# A nanobody against a PaaI family thioesterase

The target was a PaaI family thioesterase from Erysipelothrix: METNNSFMQHNGIEIVDVYEDYASTRVNFSNELTNYYGFFHGGVYFTLADSAAGLASRSNGANYVTLNANINFMKAVKSGYIYSKARVMSRTTKICVVNVDIFDDHDQLVNSGTYTMYRIK

The starting nanobody, numbered sequentially along its chain, was: QVQLVETGGGLVQPGGSLRLSCTASGYLMIYHETNWVRQAPGKGLEWLSGITNGDGDTYYVDSVKGRFTISRDNAKNTLYLQMNSLQPDDTAVYFCARAHIDIKTGGKGYYWGQGTQVTVSS

Modelled complex:
């Protein structure tokens, strides 16, 4: 089962912890990850959270892909690092719903979302 | 709480074999790089072997290649080190160590077990 991939490695996204129905990921700010205004690109928040949702959902040994995500971008970040906390909220035969919160380096909530994961095997 | 517990050490004669076990709790071992490291009397730490997260690629220092085999049983959350053709200079405390990323620093660190003593003596 794949737990780390080339896209995560390329973008500097690191696994902090994975345990039953939970995962955490982290990324440092860098100029390669910015939008036009010098803040973390919105895509970085998605990738950080989606990778954590994938890890949390797969913690039961099954494989999942992202079916849908609803994401709120609450606060821009232009330095330091951000990290995620992903928690499985429910599982059915085919669906795993994961809530993912992202915090800045002062532990303030900057992004939150719900990731619907679809079981493929 | 992350815990690693090594077992299986002991006294063996030169040329003998031992199998070390490291059972993890508080996390899923498949998601983290895990290593065997030893410390001989009066010496520093020596990295011996590692197994990567996920696909489980294995690595060995040259002095143990062909004699030691690292493996992982994900269902039992347990890491193994099979040690064959043991010699007196393999005498050491053997630790398993889980790699981790510190949220605040981003630096690579390790969680350590208590270690298990291996003594190779005639």
């Amino acid at each position: 089962m794949e737990t780390n991939n080339s896209f995560m490695q390329h973008n500097g996204i690191e696994i902090v912890d994975v345990y039953e129905d939970y995962a955490s990921t982290r990324v440092n700010f860098s100029n390669e990850l910015t939008n036009y205004y010098g803040f973390f690109h919105g895509g970085v928040y998605f990738t950080l959270a989606d990778s954590a949702a994938g890890l949390a959902s797969r913690s039961n040994g099954a494989n999942y892909v992202t079916l849908n995500a609803n994401i709120n971008f609450m606060k821009a970040v232009k330095s330091g690092y951000i990290y995620s906390k992903a928690r499985v909220m429910s599982r059915t035969t085919k669906i795993c719903v994961v809530n993912v919160d992202i915090f800045d380096d002062h532990d303030q909530l900057v992004n939150s979302g719900t990731y619907t994961m679809y079981r493929i095997k | 709480q992350v815990q690693l517990v090594e077992t299986g050490g002991g006294l063996v004669q030169p040329g003998g074999s031992l199998r070390l076990s490291c059972t993890a709790s508080g996390y899923l071992m498949i998601y983290h790089e895990t290593n065997w490291v030893r410390q001989a009397p009066g010496k520093g730490l020596e990295w011996l072997s590692g197994i990567t997260n996920g696909d489980g690629d294995t690595y060995y220092v040259d002095s143990v290649k062909g004699r030691f085999t690292i493996s992982r049983d994900n269902a039992k959350n347990t890491l193994y080190l099979q040690m064959n053709s043991l010699q007196p200079d393999d005498t050491a405390v053997y630790f398993c160590a889980r790699a981790h990323i510190d949220i605040k620093t981003g630096g690579k660190g390790y969680y350590w077990g208590q270690g298990t003593q291996v003594t190779v003596s005639s």

All structures and binding outcomes here were predicted by computer, and none was measured.

## Contacts across the three CDR loops

Replacing the binder's arginine 98 with glutamate was predicted to be unfavorable relative to the starting design, which remained the template. Arg98, in CDR3, had formed a salt bridge with the target's Asp17. The variant could not be placed reliably on the target, plausibly because an attraction had become a repulsion between two acids.

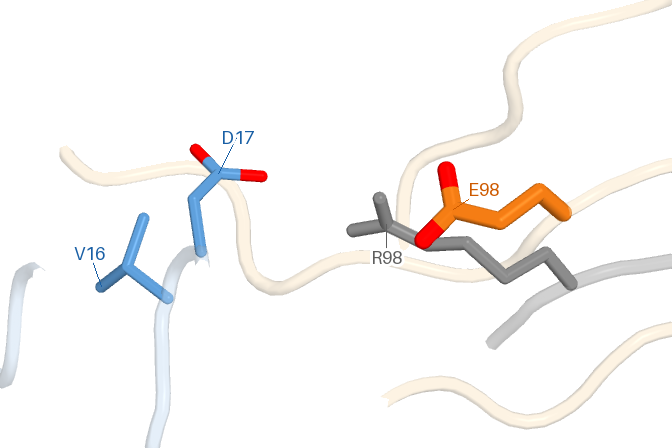
Arginine 98 to glutamate, with the old side chain in gray, the new one in orange, and the target's Val16 and Asp17 in blue. Here and below, any dashes link polar atoms that lie close in one sampled model; the text counts only contacts that most of the models share.

According to the structural model, glycine 54 to lysine with aspartate 55 to alanine left binding about the same, and neither CDR2 replacement was kept. The backbone of Gly54 had hydrogen-bonded to the target's Thr3, whereas Lys54 only grazed its Asn4. Asp55 had no stable partner, and Ala55 merely brushed the target's Glu2.

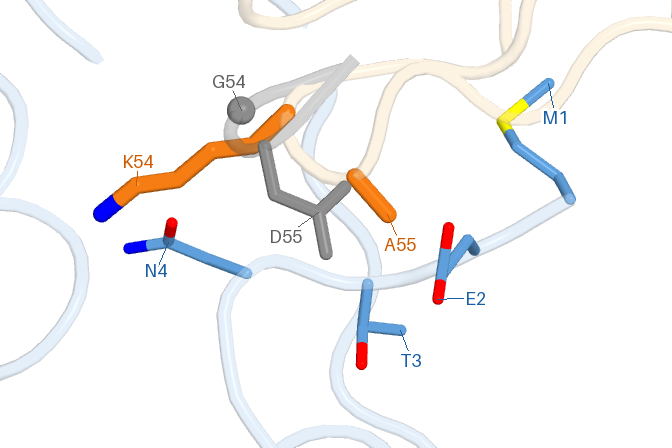
Glycine 54 to lysine and aspartate 55 to alanine, with the target's Met1, Glu2, Thr3 and Asn4.

The variant combining tyrosine 31 to isoleucine with lysine 104 to tyrosine was predicted to bind less tightly than the template and was dropped. In CDR1, Tyr31 had rested against the target's Thr3, Val18 and Leu55 and hydrogen-bonded to the backbone of its Arg58. In CDR3, the backbone of Lys104 had bonded to the target's Arg26. No dependable complex emerged, and either replacement could have been responsible.

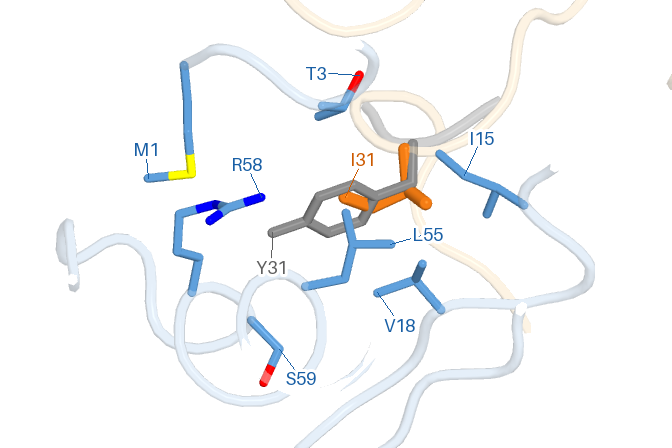
Tyrosine 31 to isoleucine, laid onto the template's pose, with target residues including Thr3, Val18, Leu55 and Arg58.

Glycine 26 to lysine with isoleucine 101 to leucine was computed to be favorable, and both entered the template. In CDR1, Gly26 had only skimmed the target's Tyr19, while Lys26 made a backbone-to-backbone hydrogen bond with its Glu20. In CDR3, Leu101 kept isoleucine's packing against the target's Glu14 and also reached its Val16 and Arg26, perhaps because leucine branches farther from the backbone. Elsewhere, the binder's His32 gained a hydrogen bond to the target's Val18 backbone, and the binder's Gly54 lost its bond to the target's Thr3. Neither replacement could be credited alone.

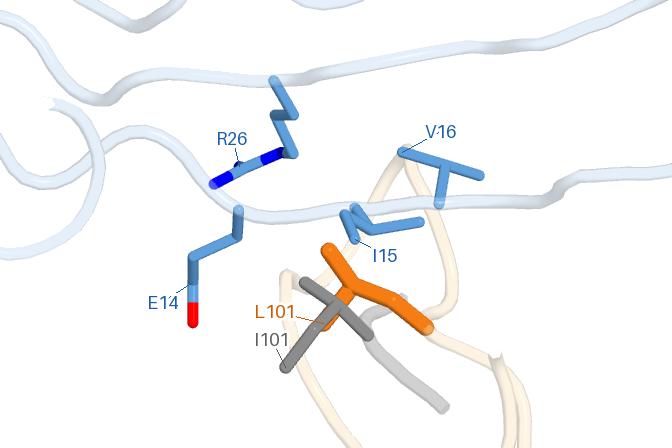
Isoleucine 101 to leucine, with the target's Glu14, Ile15, Val16 and Arg26.

In the model, glycine 106 to aspartate with tyrosine 111 to leucine greatly decreased binding, so the template stood. These CDR3 residues had made only glancing contact, Gly106 with the target's Arg26 and Tyr111 with its Asp17. The variant had no trustworthy placement, and such light contacts did not explain so large a loss.

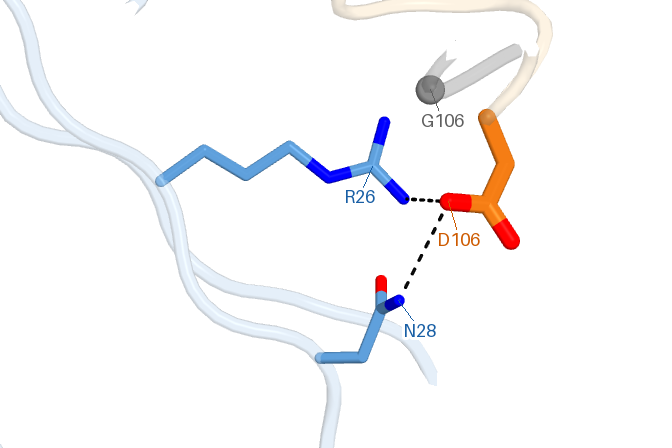
Glycine 106 to aspartate, with the target's Arg26 and Asn28.

## Around the target's Val18 and amino terminus

The tyrosine 31 to aspartate variant was expected to bind far less tightly than the template and was discarded. The ring had covered the target's Thr3, Val18 and Leu55, and without it the model found no convincing arrangement. A short, charged side chain probably suited this largely nonpolar patch poorly, since burying a carboxylate strips away its water.

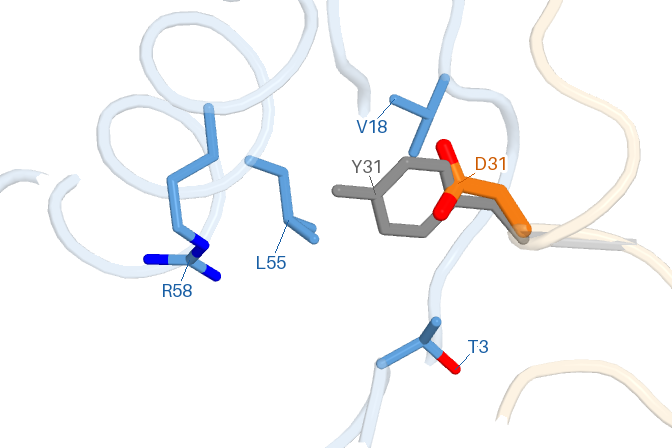
Tyrosine 31 to aspartate, laid onto the template's pose, with the target's Thr3, Val18, Leu55 and Arg58.

Histidine 100 to tyrosine, in CDR3, was predicted to be strongly favorable and was carried forward. Both rings lay only lightly against the target's Val16 and Asp17, and the binder's Leu28 even lost its packing against the target's Ser59. The contacts therefore did not account for the gain. Tyrosine may have steadied the loop's shape, but that was conjecture.

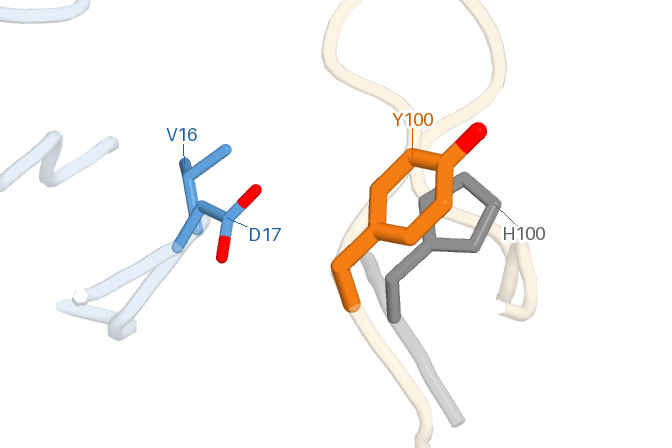
Histidine 100 to tyrosine, with the target's Val16 and Asp17.

According to the model, tyrosine 31 to histidine decreased binding, and the template kept its tyrosine. Tyr31 now lay against the target's Val18 and Leu55, whereas His31 retained only Val18. The smaller, more polar ring seemed unable to span this hydrophobic surface from strand to helix.

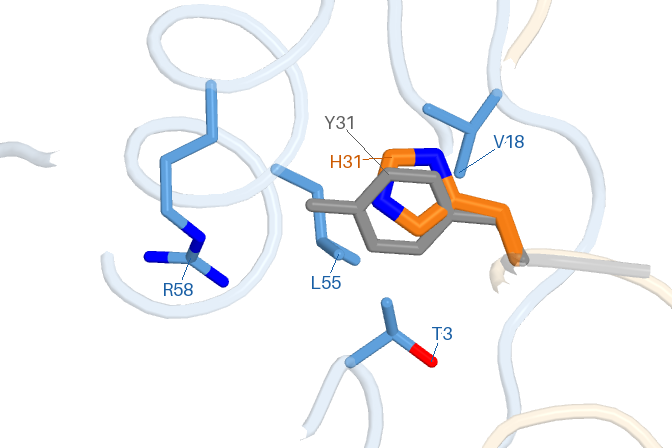
Tyrosine 31 to histidine, with the target's Thr3, Val18, Leu55 and Arg58.

The glycine 54 to asparagine variant was predicted to bind about as tightly as the template and was not adopted. Gly54 by then had no lasting contact, while Asn54 settled against the target's Thr3. An added contact in CDR2 thus brought no clear benefit.

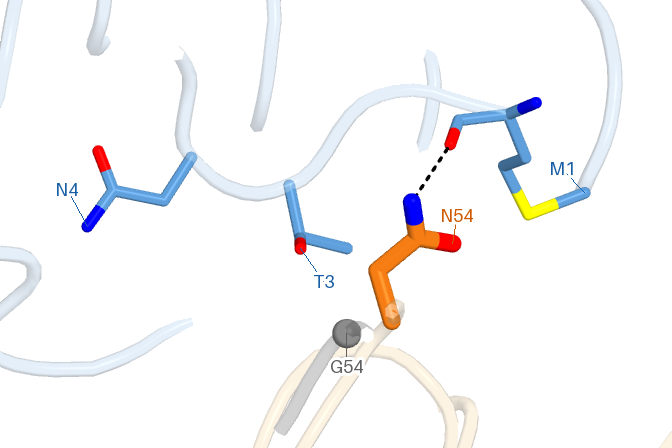
Glycine 54 to asparagine, with the target's Met1, Thr3 and Asn4.

Tyrosine 31 to phenylalanine with glycine 106 to serine was modelled as favorable, and this variant became the template. Phe31 kept the contacts with the target's Val18 and Leu55 and extended to its Met1, Thr3, Arg58 and Ser59. The binder's His32 also gained packing against the target's Val18. Ser106 brushed the target's Glu14 and Arg26, where glycine had brushed Arg26 alone. Losing the hydroxyl may have let the ring at 31 sit more snugly, although the paired replacements left the credit uncertain.

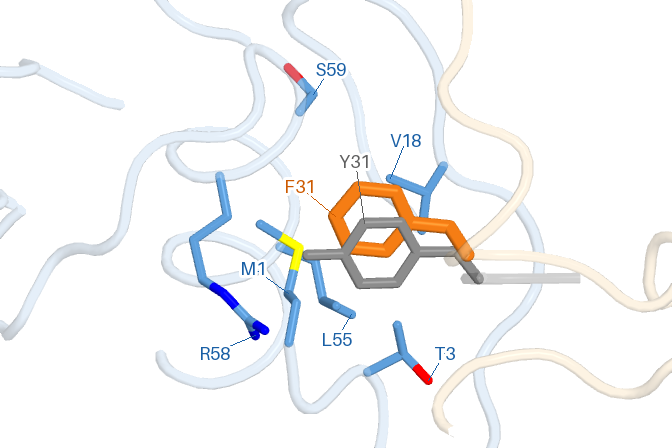
Tyrosine 31 to phenylalanine, with the target's Met1, Thr3, Val18, Leu55, Arg58 and Ser59.

## CDR3 and the strands around the target's Arg26

Isoleucine 103 to tryptophan sharply decreased modelled binding and was set aside. Ile103 had nestled against the target's Val16, Tyr81 and Tyr83, with its backbone hydrogen-bonded to the target's Arg26. The variant yielded no reliable complex. Tryptophan is also hydrophobic, so its bulk or flat shape was the likelier problem.

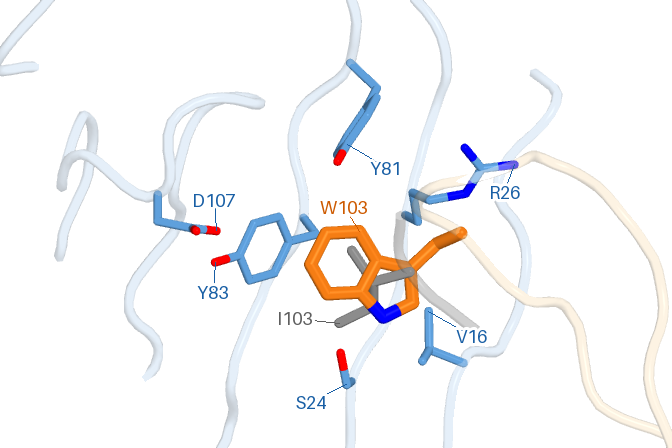
Isoleucine 103 to tryptophan, with target residues including Val16, Arg26, Tyr81 and Tyr83.

The variant with tyrosine 100 to methionine and isoleucine 103 to threonine was predicted to bind far less tightly than the template, which was retained. Its position on the target was unresolved. Methionine removed a ring that had helped despite scarcely meeting the target's Val16 and Asp17. Threonine offered a smaller, more polar group where isoleucine had met the target's Val16, Tyr81 and Tyr83. Either or both could have caused the loss.

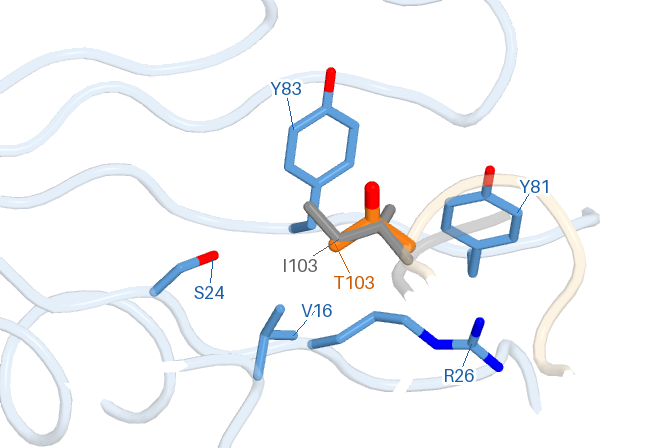
Isoleucine 103 to threonine, with the target's Val16, Ser24, Arg26, Tyr81 and Tyr83.

Serine 106 to aspartate with tyrosine 111 to glutamate was computed to be strongly unfavorable, and neither was kept. Where serine had made only light contact, Asp106 formed a salt bridge with the target's Arg26 but also approached its like-charged Glu14. Tyr111 had hydrogen-bonded to the target's Asp17 in this template, whereas Glu111 found no steady partner. The binder also lost the hydrogen bonds from its Arg98 to the target's Val18 backbone and from its Ile103 backbone to the target's Arg26. Adding acids near an acidic strand apparently cost more than the new salt bridge repaid.

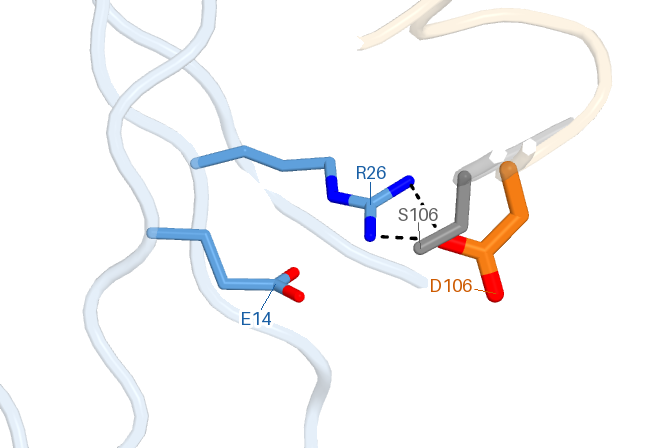
Serine 106 to aspartate, with the target's Glu14 and Arg26.

According to the model, aspartate 55 to serine with serine 106 to glycine left binding essentially unaffected, and the template was unchanged. Neither side chain at binder position 55 engaged the target steadily. Gly106 still grazed the target's Arg26 but no longer its Glu14, and the binder's His32 lost its packing against the target's Val18. Because Ser106 appeared dispensable, Phe31 was the likelier source of their earlier joint gain.

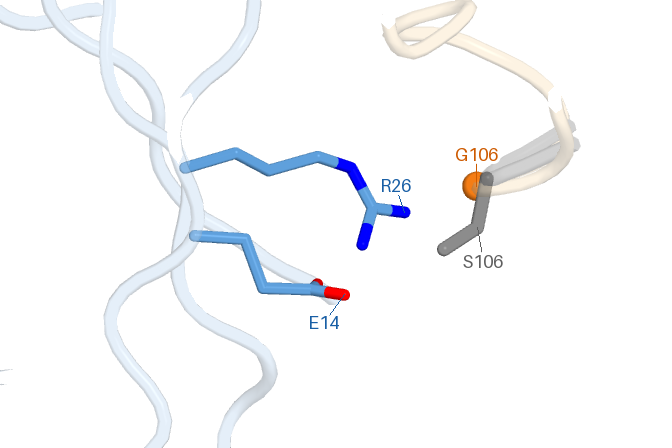
Serine 106 to glycine, with the target's Glu14 and Arg26.

The variant carrying arginine 98 to isoleucine and isoleucine 103 to glutamine was expected to bind far less tightly than the template and was not retained. No credible bound arrangement emerged. Isoleucine could not reproduce Arg98's salt bridge to the target's Asp17 or its hydrogen bond to the target's Val18 backbone. Glutamine put a polar amide where Ile103 had lain against the target's Val16, Tyr81 and Tyr83. Both plausibly contributed, in unknown proportions.

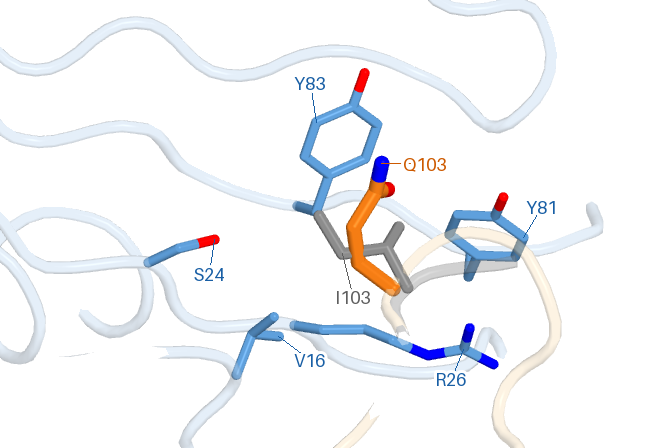
Isoleucine 103 to glutamine, with the target's Val16, Ser24, Arg26, Tyr81 and Tyr83.

## The interface as a whole

The best design carried glycine 26 to lysine, tyrosine 31 to phenylalanine, histidine 100 to tyrosine, isoleucine 101 to leucine and glycine 106 to serine. It had a confidently modelled interface and was predicted to bind far better than the starting nanobody.

Its sequence was: QVQLVETGGGLVQPGGSLRLSCTASKYLMIFHETNWVRQAPGKGLEWLSGITNGDGDTYYVDSVKGRFTISRDNAKNTLYLQMNSLQPDDTAVYFCARAYLDIKTSGKGYYWGQGTQVTVSS

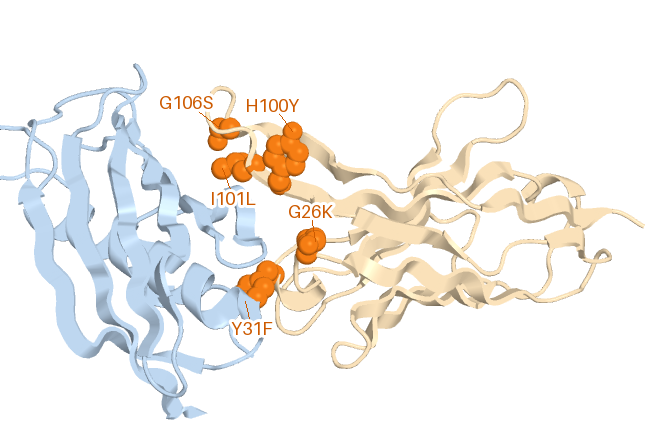
The whole final complex, with the target in pale blue, the binder in pale orange, and side chains that differ from the start as orange spheres.

The predictions favored a binder with two hydrophobic anchors and a well-placed positive charge. Position 31 did best with a nonpolar aromatic ring, phenylalanine, over the target's Val18 and Leu55. Position 103 favored a medium-sized aliphatic side chain, isoleucine, against the target's Val16, Tyr81 and Tyr83. Arginine at 98 supplied the charge opposite the target's Asp17. The binder's Tyr100 was strongly favored for reasons its contacts did not reveal, and its Lys26 and Leu101 were favored as a pair.

The predictions argued against aspartate or histidine at binder position 31, glutamate at 98 and tryptophan at 103. Polar residues at 103, aspartate at 106 and the loss of Tyr111 also looked worth avoiding, though each was seen only alongside another replacement. The changes tried at CDR2 positions 54 and 55 made little difference to predicted binding.